Engineer: What is the target, and where does the binder sit on it?

Analyst: It is the LOC100145051 protein from Euteleostomi, or possibly one domain of it. The site combines hydrophobic side chains on helices with loops carrying polar and charged groups, and a 78-residue minibinder lays its strands across them. Every structure and binding outcome we discuss is computed, not measured.

Engineer: The target sequence is: MAKKVAVILAGCGVYDGSEIHESSAVYVHLSRAGAQTEFFAPNTDQMHVVSHTKGQPTKETRNVLEESARIARGNIKDLKDLDVSEYDAVIIPGGFGVAKNLSTWAVKGKDCSVAKEVEAVIKGFHGAKKPIGLCCISPVLAAKLFPGCELTVGCDTECEKYVHLQLPQICSK

The starting binder is: QTLEELSDEYFDEYRKEGYVFIVIMKDDDYIEAAAIKDDKELWFIGNATEDYNKFLIIIIDKKKGTTSLYFLSYKKEN

Predicted complex (target, then binder):
Amino acid sequence: MAKKVAVILAGCGVYDGSEIHESSAVYVHLSRAGAQTEFFAPNTDQMHVVSHTKGQPTKETRNVLEESARIARGNIKDLKDLDVSEYDAVIIPGGFGVAKNLSTWAVKGKDCSVAKEVEAVIKGFHGAKKPIGLCCISPVLAAKLFPGCELTVGCDTECEKYVHLQLPQICSK
Amino acid sequence: QTLEELSDEYFDEYRKEGYVFIVIMKDDDYIEAAAIKDDKELWFIGNATEDYNKFLIIIIDKKKGTTSLYFLSYKKEN
């Protein structure tokens, strides 16, 4: 039976969204494995729109779902509509947009947290004992939601992909 | 020490280790940077709250396929 896999995107581009090469590689890998892939992204404003040639923010405003649609070739749904019961696994490709748009880690003056709808999805897959794949920078989401745990990024063959968590020591310097 | 002062100390230490910074973005109480050294990528986010300067440092070793995360918090002086 074909597996159904949800892929959560955080925009389009390494500095302000999902990393394009990694997201495309995830899709190609899943397609070659015979999986049915569905893309999701939050329908929210991007924290930043970054000039990738200059490495600096612009004054543009863009929507995370709309930018993610560029990767998904228009076949994408609002993250609020993701029903965990319909999918066998979830994968979150990397990019700074994970920290900027799927969490508040990069939001000025706020304590870091995972966005509530993202948190609900991740905890839903975890509670259902379904695989959660976190690529590149995306393990930051799991580190915030499940402090002190080690995570193995999903792989059907044995591979050495671990999130190594070291709790930061608070320095009173 | 301010967010910027702490961040600059980290950048200097990583430069001494051979990292070359591709982007450094500073915006009020937020700093981010990305750097490379051979098969390693470094991702740096600094964020100041009312009471803390907080950092997330991520090192991706593409050759080994591992990701290391370091969470750091520095309490601000009143």
């Amino acid at each position: 039976m074909a597996k159904k896999v949800a892929v959560i995107l955080a925009g389009c581009g390494v500095y302000d969204g999902s990393e394009i090469h990694e997201s495309s590689a995830v899709y190609v890998h899943l397609s070659r494995a015979g999986a049915q892939t569905e893309f999701f992204a939050p329908n929210t404003d991007q924290m930043h729109v970054v000039s990738h040639t200059k490495g600096q923010p612009t004054k543009e405003t863009r929507n995370v779902l709309e930018e993610s649609a560029r990767i998904a070739r228009g076949n994408i749904k609002d993250l609020k509509d993701l029903d965990v019961s319909e999918y066998d696994a979830v994968i979150i490709p990397g990019g700074f947009g994970v920290a900027k748009n799927l969490s508040t880690w990069a939001v000025k003056g706020k304590d870091c947290s995972v966005a509530k709808e993202v948190e609900a999805v991740i905890k839903g897959f975890h509670g259902a004992k379904k695989p959660i794949g976190l690529c590149c920078i995306s393990p930051v989401l799991a580190a915030k939601l499940f402090p002190g745990c080690e995570l193995t990024v999903g792989c059907d063959t044995e591979c050495e992909k671990y999130v190594h968590l070291q709790l930061p020591q608070i320095c009173s310097k | 020490q301010t967010l910027e002062e702490l961040s600059d100390e980290y950048f200097d230490e990583y430069r001494k280790e051979g990292y070359v910074f591709i982007v450094i973005m500073k915006d009020d109480d937020y700093i981010e940077a990305a750097a490379i050294k051979d098969d390693k990528e470094l991702w740096f986010i600094g964020n100041a709250t009312e009471d803390y300067n907080k950092f997330l440092i991520i090192i991706i070793d593409k050759k080994k396929g591992t990701t290391s995360l370091y969470f750091l918090s520095y309490k601000k002086e009143n």

Each round changes the parent, meaning the best design so far. With isoleucine in place of Ala48 and alanine in place of Leu56, does the binder hold on any differently?

Analyst: Yes, it is predicted to lose hold, so the parent stays. Leu56, on strand 4, rests against the target's Trp105 and Val140, while Ala48, on strand 3, only grazes target Gly109. Alanine may leave that hydrophobic patch uncovered, but the variant cannot be placed reliably, and neither change is tested alone.

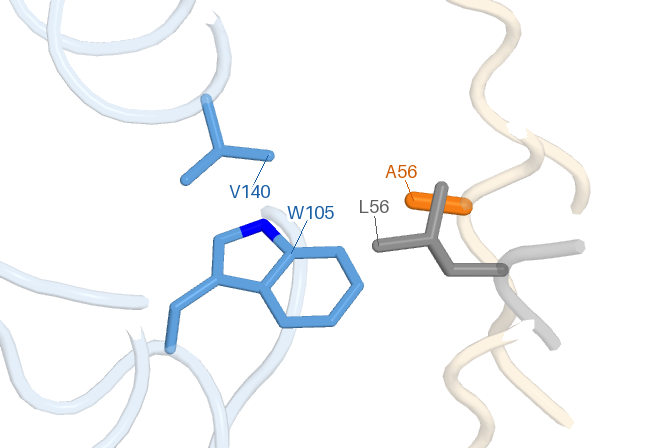
Alanine in place of binder Leu56 near target Trp105 and Val140, with the old side chain gray, the new one orange and target residues blue. These views use one predicted model apiece and draw its polar contacts as dashes; only those that persist from model to model count as bonds in the text.

Engineer: Is the variant with asparagine in place of Lys54 worse at binding than the parent?

Analyst: No, it is predicted to be far better, and it becomes the parent. This strand 4 position trades a salt bridge with target Asp111 for packing against Trp105 and Gly109. The pose shifts, and binder Met25 and Trp43 gain contacts while some others lapse. A short, neutral amide plausibly fits here better than a long, charged lysine.

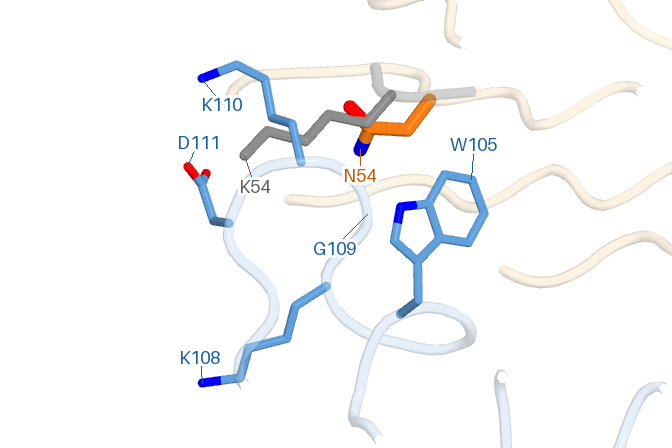
Asparagine in place of binder Lys54, with target Trp105, Gly109 and Asp111.

Engineer: Does serine in place of Met25, with methionine in place of Trp43, make a stronger binder?

Analyst: No, a far weaker one by prediction, so both are dropped. On strand 3, Trp43 spans the target's Val14, Glu19, Gly95, Phe96, Cys136 and Ile137; methionine reaches only Gly95, Phe96 and Cys136. On strand 1, serine exchanges packing against target Val50, Gln56 and Pro57 for a hydrogen bond to Gln56. Lost coverage at either position could be responsible.

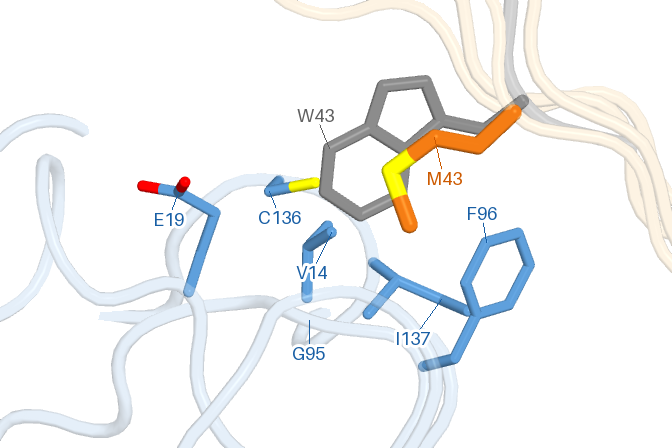
Methionine in place of binder Trp43, with target Val14, Glu19, Phe96 and Ile137.

Engineer: If we put histidine in place of Val23, does the hold change?

Analyst: Yes, the modelled hold is far better, and this is the new parent. Both side chains lie against target Tyr15 and Gly55 from strand 1, so those contacts alone don't explain it. The histidine ring may suit the tyrosine's aromatic surface. Elsewhere, binder Met25 gains target His48 and binder Phe71 regains Trp105, though binder Trp43 loses Ile137.

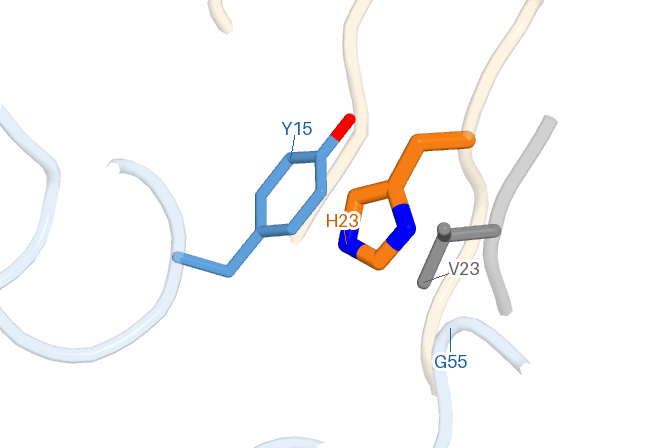
Histidine in place of binder Val23, beside target Tyr15 and Gly55.

Engineer: Is binding worse with alanine in place of Ile58 and leucine in place of Phe71?

Analyst: No, it is computed to be better, and both carry forward. Ala58, on strand 4, gives up target Ile137, and Leu71, on strand 5, keeps Trp105 and Val140 but loses Ala143. The binder resettles: its Trp43 regains Ile137, and its Asn54 hydrogen-bonds to the backbone of target Lys110. Smaller side chains may permit that seating, though neither change can be credited alone.

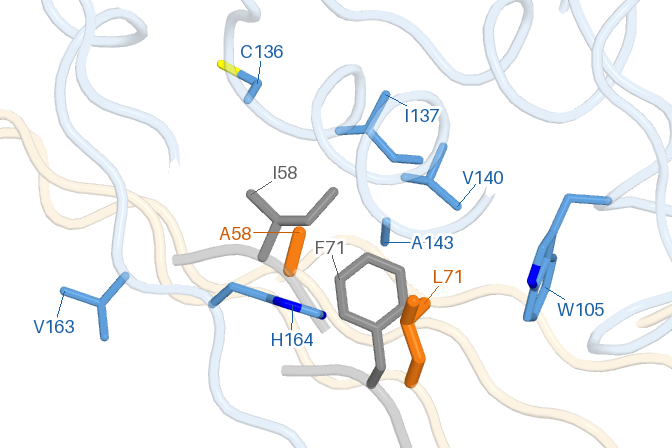
Alanine in place of binder Ile58 and leucine in place of Phe71, with target Trp105, Ile137, Val140 and Ala143.

Engineer: Do tryptophan in place of Gly65 and serine in place of Leu71 strengthen binding?

Analyst: No, predicted binding is about equal, so the parent stands. On strand 5, Trp65 finds the target's Ala25 and Val26, while Ser71 leaves Trp105 and Val140 and merely brushes Pro168. A gain may offset a loss, or neither may matter much.

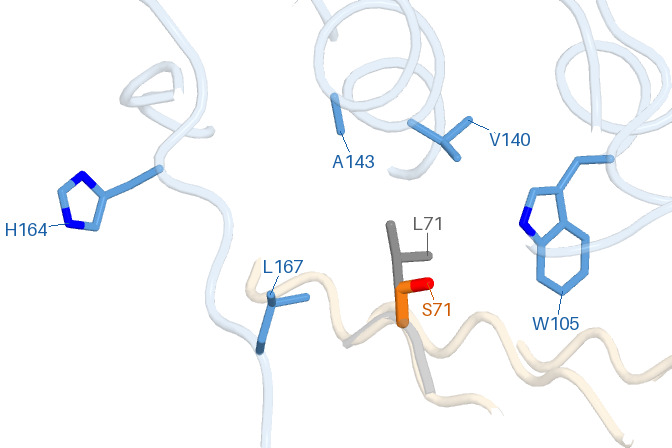
Serine in place of binder Leu71, with target Trp105, Val140 and Ala143.

Engineer: Does isoleucine in place of Phe55 alter the hold?

Analyst: Not really; the prediction is much as before, and the change is not kept. Either side chain on strand 4 only skims target Trp105, which suggests little is at stake.

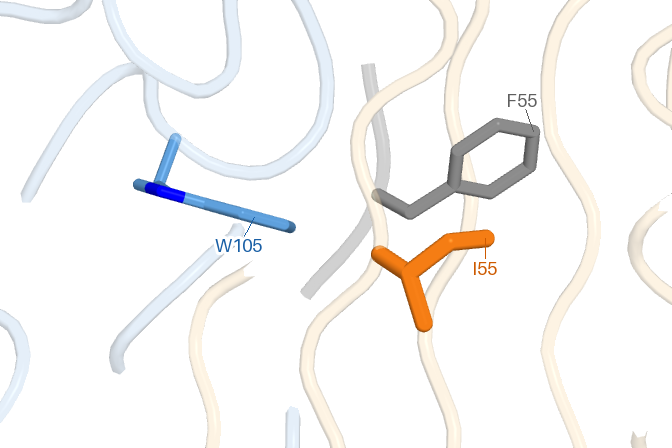
Isoleucine in place of binder Phe55, near target Trp105.

Engineer: Is the variant with methionine in place of His23 worse than the parent?

Analyst: Yes, it is predicted to bind worse, so histidine stays. Methionine still meets target Tyr15 and Gly55, but the pose moves, separating binder Met25 from target His48 and binder Trp43 from Ile137. Since valine also trails histidine, ring shape or polarity may count for more here than simple hydrophobicity.

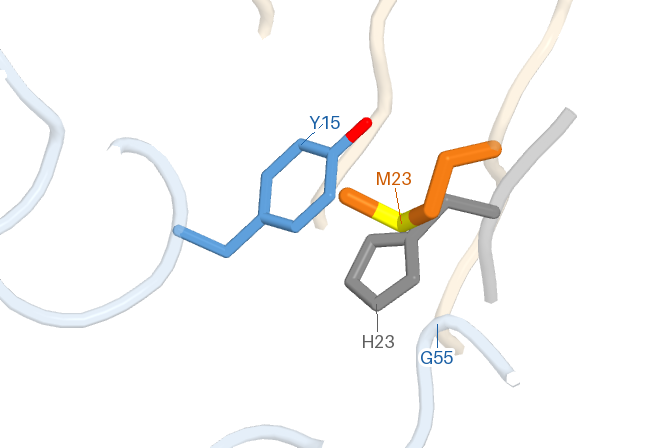
Methionine in place of binder His23, beside target Tyr15 and Gly55.

Engineer: Does glutamine in place of Leu69 give a stronger binder?

Analyst: No, it is expected to bind about as well, and leucine remains. On strand 5, glutamine preserves the packing against target Pro139 and Val140 and adds hydrogen bonds to the backbone of Cys136, Ile137 and Val140. These may only repay the cost of stripping water from the amide. Binder Trp43 also loses some contact.

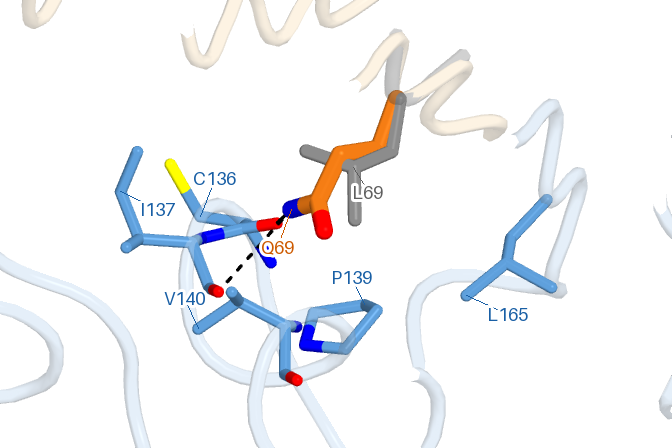
Glutamine in place of binder Leu69, with target Cys136, Ile137, Pro139 and Val140, and the old binder laid onto the new pose.

Engineer: With glutamate in place of Tyr52 and histidine in place of Leu56, is the hold any different?

Analyst: Yes, the predicted hold is far weaker, and neither is kept. Both lie on strand 4. Glu52 stays against target Lys110 and adds a salt bridge, but sits near the like charge of Asp111. His56 meets target Trp105, Ile137 and Val140 just as leucine does, putting a polar ring on a hydrophobic patch. Either mismatch could hurt, and binder Asn54 also loses its backbone hydrogen bond.

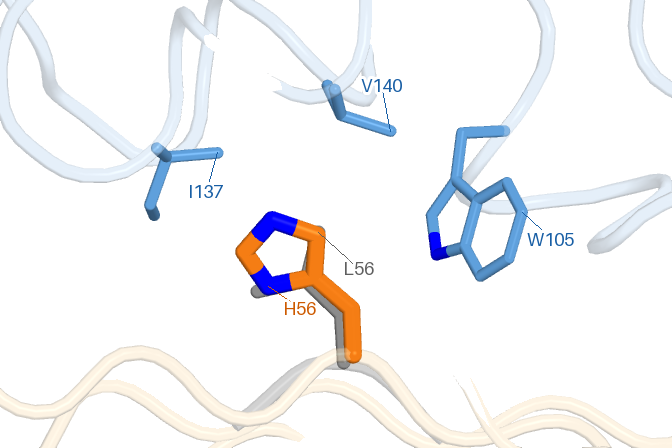
Histidine in place of binder Leu56, with target Trp105, Ile137 and Val140.

Engineer: Is binding worse with leucine in place of Asp27?

Analyst: No, it is computed to be equivalent, so the parent stays. This strand 1 position swaps a hydrogen bond to target His48 for packing against Pro57. With other contacts shifting too, it looks like an even trade.

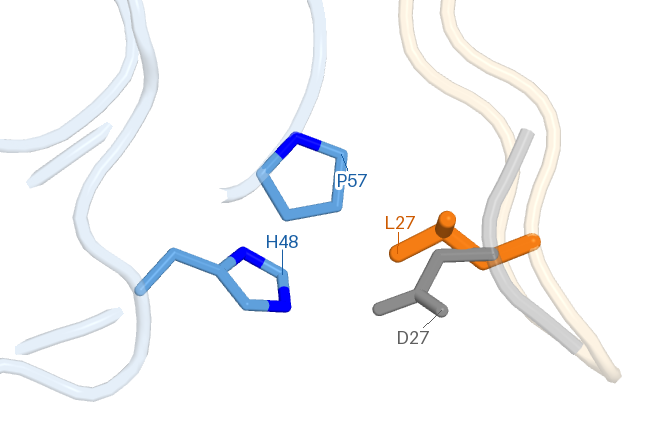
Leucine in place of binder Asp27, with target His48 and Pro57, and the old binder overlaid on the new pose.

Engineer: Is the binder stronger with histidine in place of Asp61?

Analyst: No, predicted strength is similar, and aspartate stays. Neither residue keeps a lasting contact with the target from this spot on strand 4, which probably explains the tolerance, even though the pose moves.

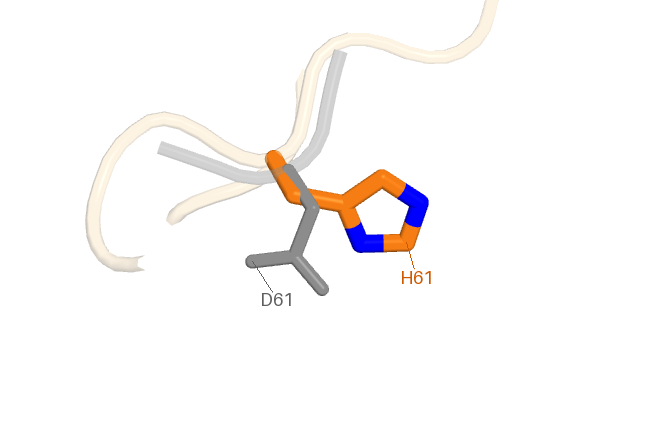
Histidine in place of binder Asp61, with no target residue close enough to draw.

Engineer: If we put isoleucine in place of Met25, does it hold differently?

Analyst: Not really; the modelled hold is the same, so methionine remains. Isoleucine loses target His48 but still covers Val50, Gly55, Gln56 and Pro57. That loop seems to accept a branched hydrophobic side chain as readily as a flexible one.

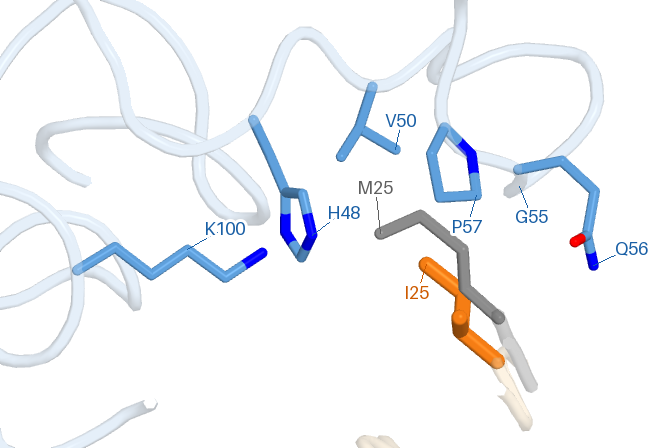
Isoleucine in place of binder Met25, with target His48, Val50, Gln56 and Pro57.

Engineer: Is the variant with tryptophan in place of Leu72 a worse binder?

Analyst: No, the two are predicted to be equivalent, and the parent stands. Neither side chain settles against the target from this strand 5 position, so the extra bulk apparently buys nothing.

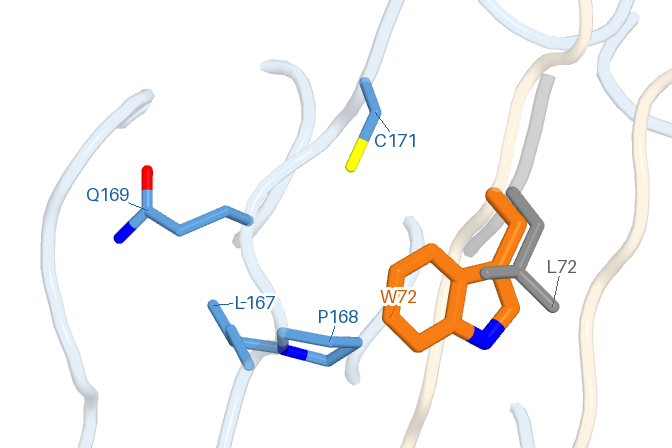
Tryptophan in place of binder Leu72, with target Leu167, Pro168, Gln169 and Cys171.

Engineer: Does phenylalanine in place of Met25 make binding stronger?

Analyst: No, it is expected to bind about as well, and it is not adopted. The ring keeps target Gln56 and Pro57 but gives up His48, Val50 and Gly55, while binder Ala34 and Leu69 pick up contacts. The exact shape of the hydrophobic group here seems to matter little.

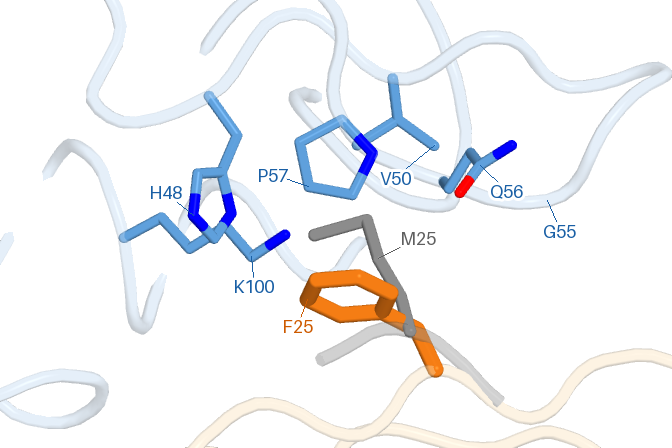
Phenylalanine in place of binder Met25, with target His48, Val50, Gln56 and Pro57.

Engineer: Does aspartate in place of Tyr52 affect the hold?

Analyst: Not really; it is predicted to match the parent, which stays. Packing against target Lys110 becomes a salt bridge, perhaps offset by repulsion from nearby Asp111. Glutamate meets the same charges, so this points to His56 as the likelier cause of that pair's large loss, although the two acids are not identical.

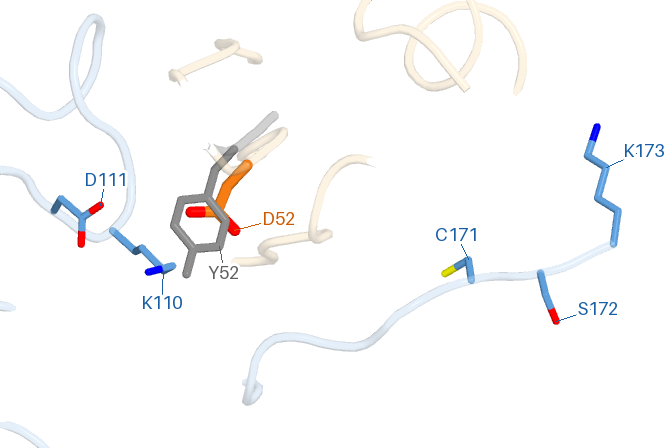
Aspartate in place of binder Tyr52, near target Lys110 and Asp111.

Engineer: Is binding worse with phenylalanine in place of Tyr70?

Analyst: No, computed binding is equivalent, and tyrosine remains. Tyr70, on strand 5, has no stable partner on the target, and phenylalanine only grazes its Val163 and His164. The hydroxyl appears to add little to the interface.

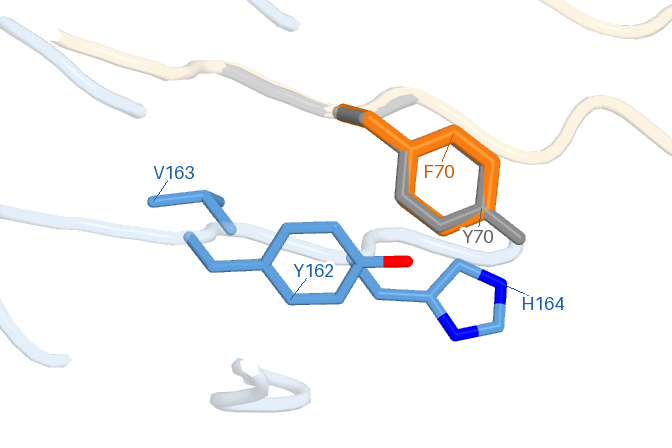
Phenylalanine in place of binder Tyr70, with target Tyr162, Val163 and His164, and the old binder laid onto the new pose.

Engineer: Do tryptophan in place of Ile45 and glutamate in place of Thr66 make a stronger binder?

Analyst: No, it is predicted to be far weaker, so both are dropped. On strand 3, Trp45 keeps isoleucine's partners, target Phe96 and Trp105, and adds Ala99, Ile137 and a hydrogen bond to the Phe96 backbone. On strand 5, Glu66 loses threonine's faint contact with target Glu158 and Lys161. As the pose shifts, binder Asn47 loses its hydrogen bond to the target's Ala106 backbone, and binder Leu71 leaves Val140. The large ring may wedge the surfaces apart, but glutamate could also contribute.

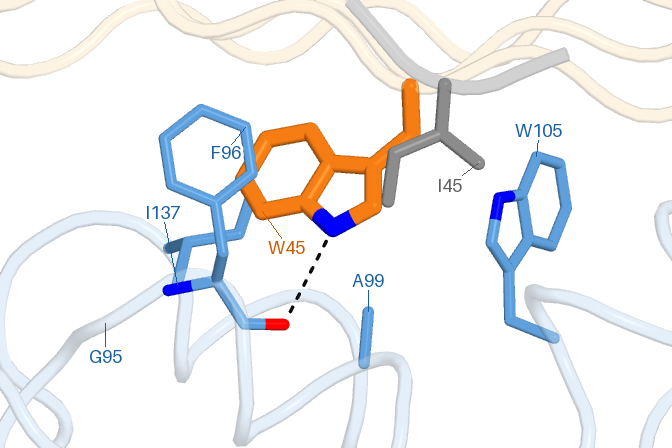
Tryptophan in place of binder Ile45, with target Phe96, Ala99, Trp105 and Ile137.

Engineer: Which design ranks best overall?

Analyst: The one with histidine in place of Val23, asparagine in place of Lys54, alanine in place of Ile58 and leucine in place of Phe71. It is predicted to bind far better than the start, with a confidently modelled interface.

Its sequence is: QTLEELSDEYFDEYRKEGYVFIHIMKDDDYIEAAAIKDDKELWFIGNATEDYNNFLIAIIDKKKGTTSLYLLSYKKEN

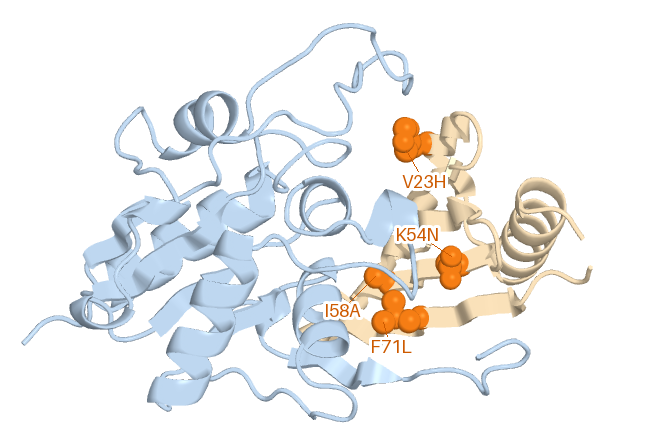
The whole final complex, with the target pale blue, the binder pale orange and side chains that differ from the start as orange spheres.

Engineer: What does this target want from a binder?

Analyst: The predictions most clearly favor histidine at binder position 23, against target Tyr15 and Gly55, and a compact, neutral asparagine at 54, beside target Trp105, Gly109 and Lys110. Single changes support both.

They also favor a fitted hydrophobic center: the binder's broad Trp43 over target Phe96 and its neighbors, its medium-sized Ile45 against Phe96 and Trp105, and its Leu56 against Trp105, Ile137 and Val140. The smaller Ala58 and Leu71 are preferred together. All of that rests on paired changes, so individual roles are less certain.

Binder position 25 accepts several hydrophobic shapes, and the single changes at 27, 52, 55, 61, 69, 70 and 72 make little predicted difference. The predictions argue for avoiding valine or methionine at 23 and lysine at 54 and, more tentatively, a smaller residue at 43, a bulky one at 45, or a tiny or polar one at 56. On this surface, an added hydrogen bond or salt bridge does not by itself mean better predicted binding.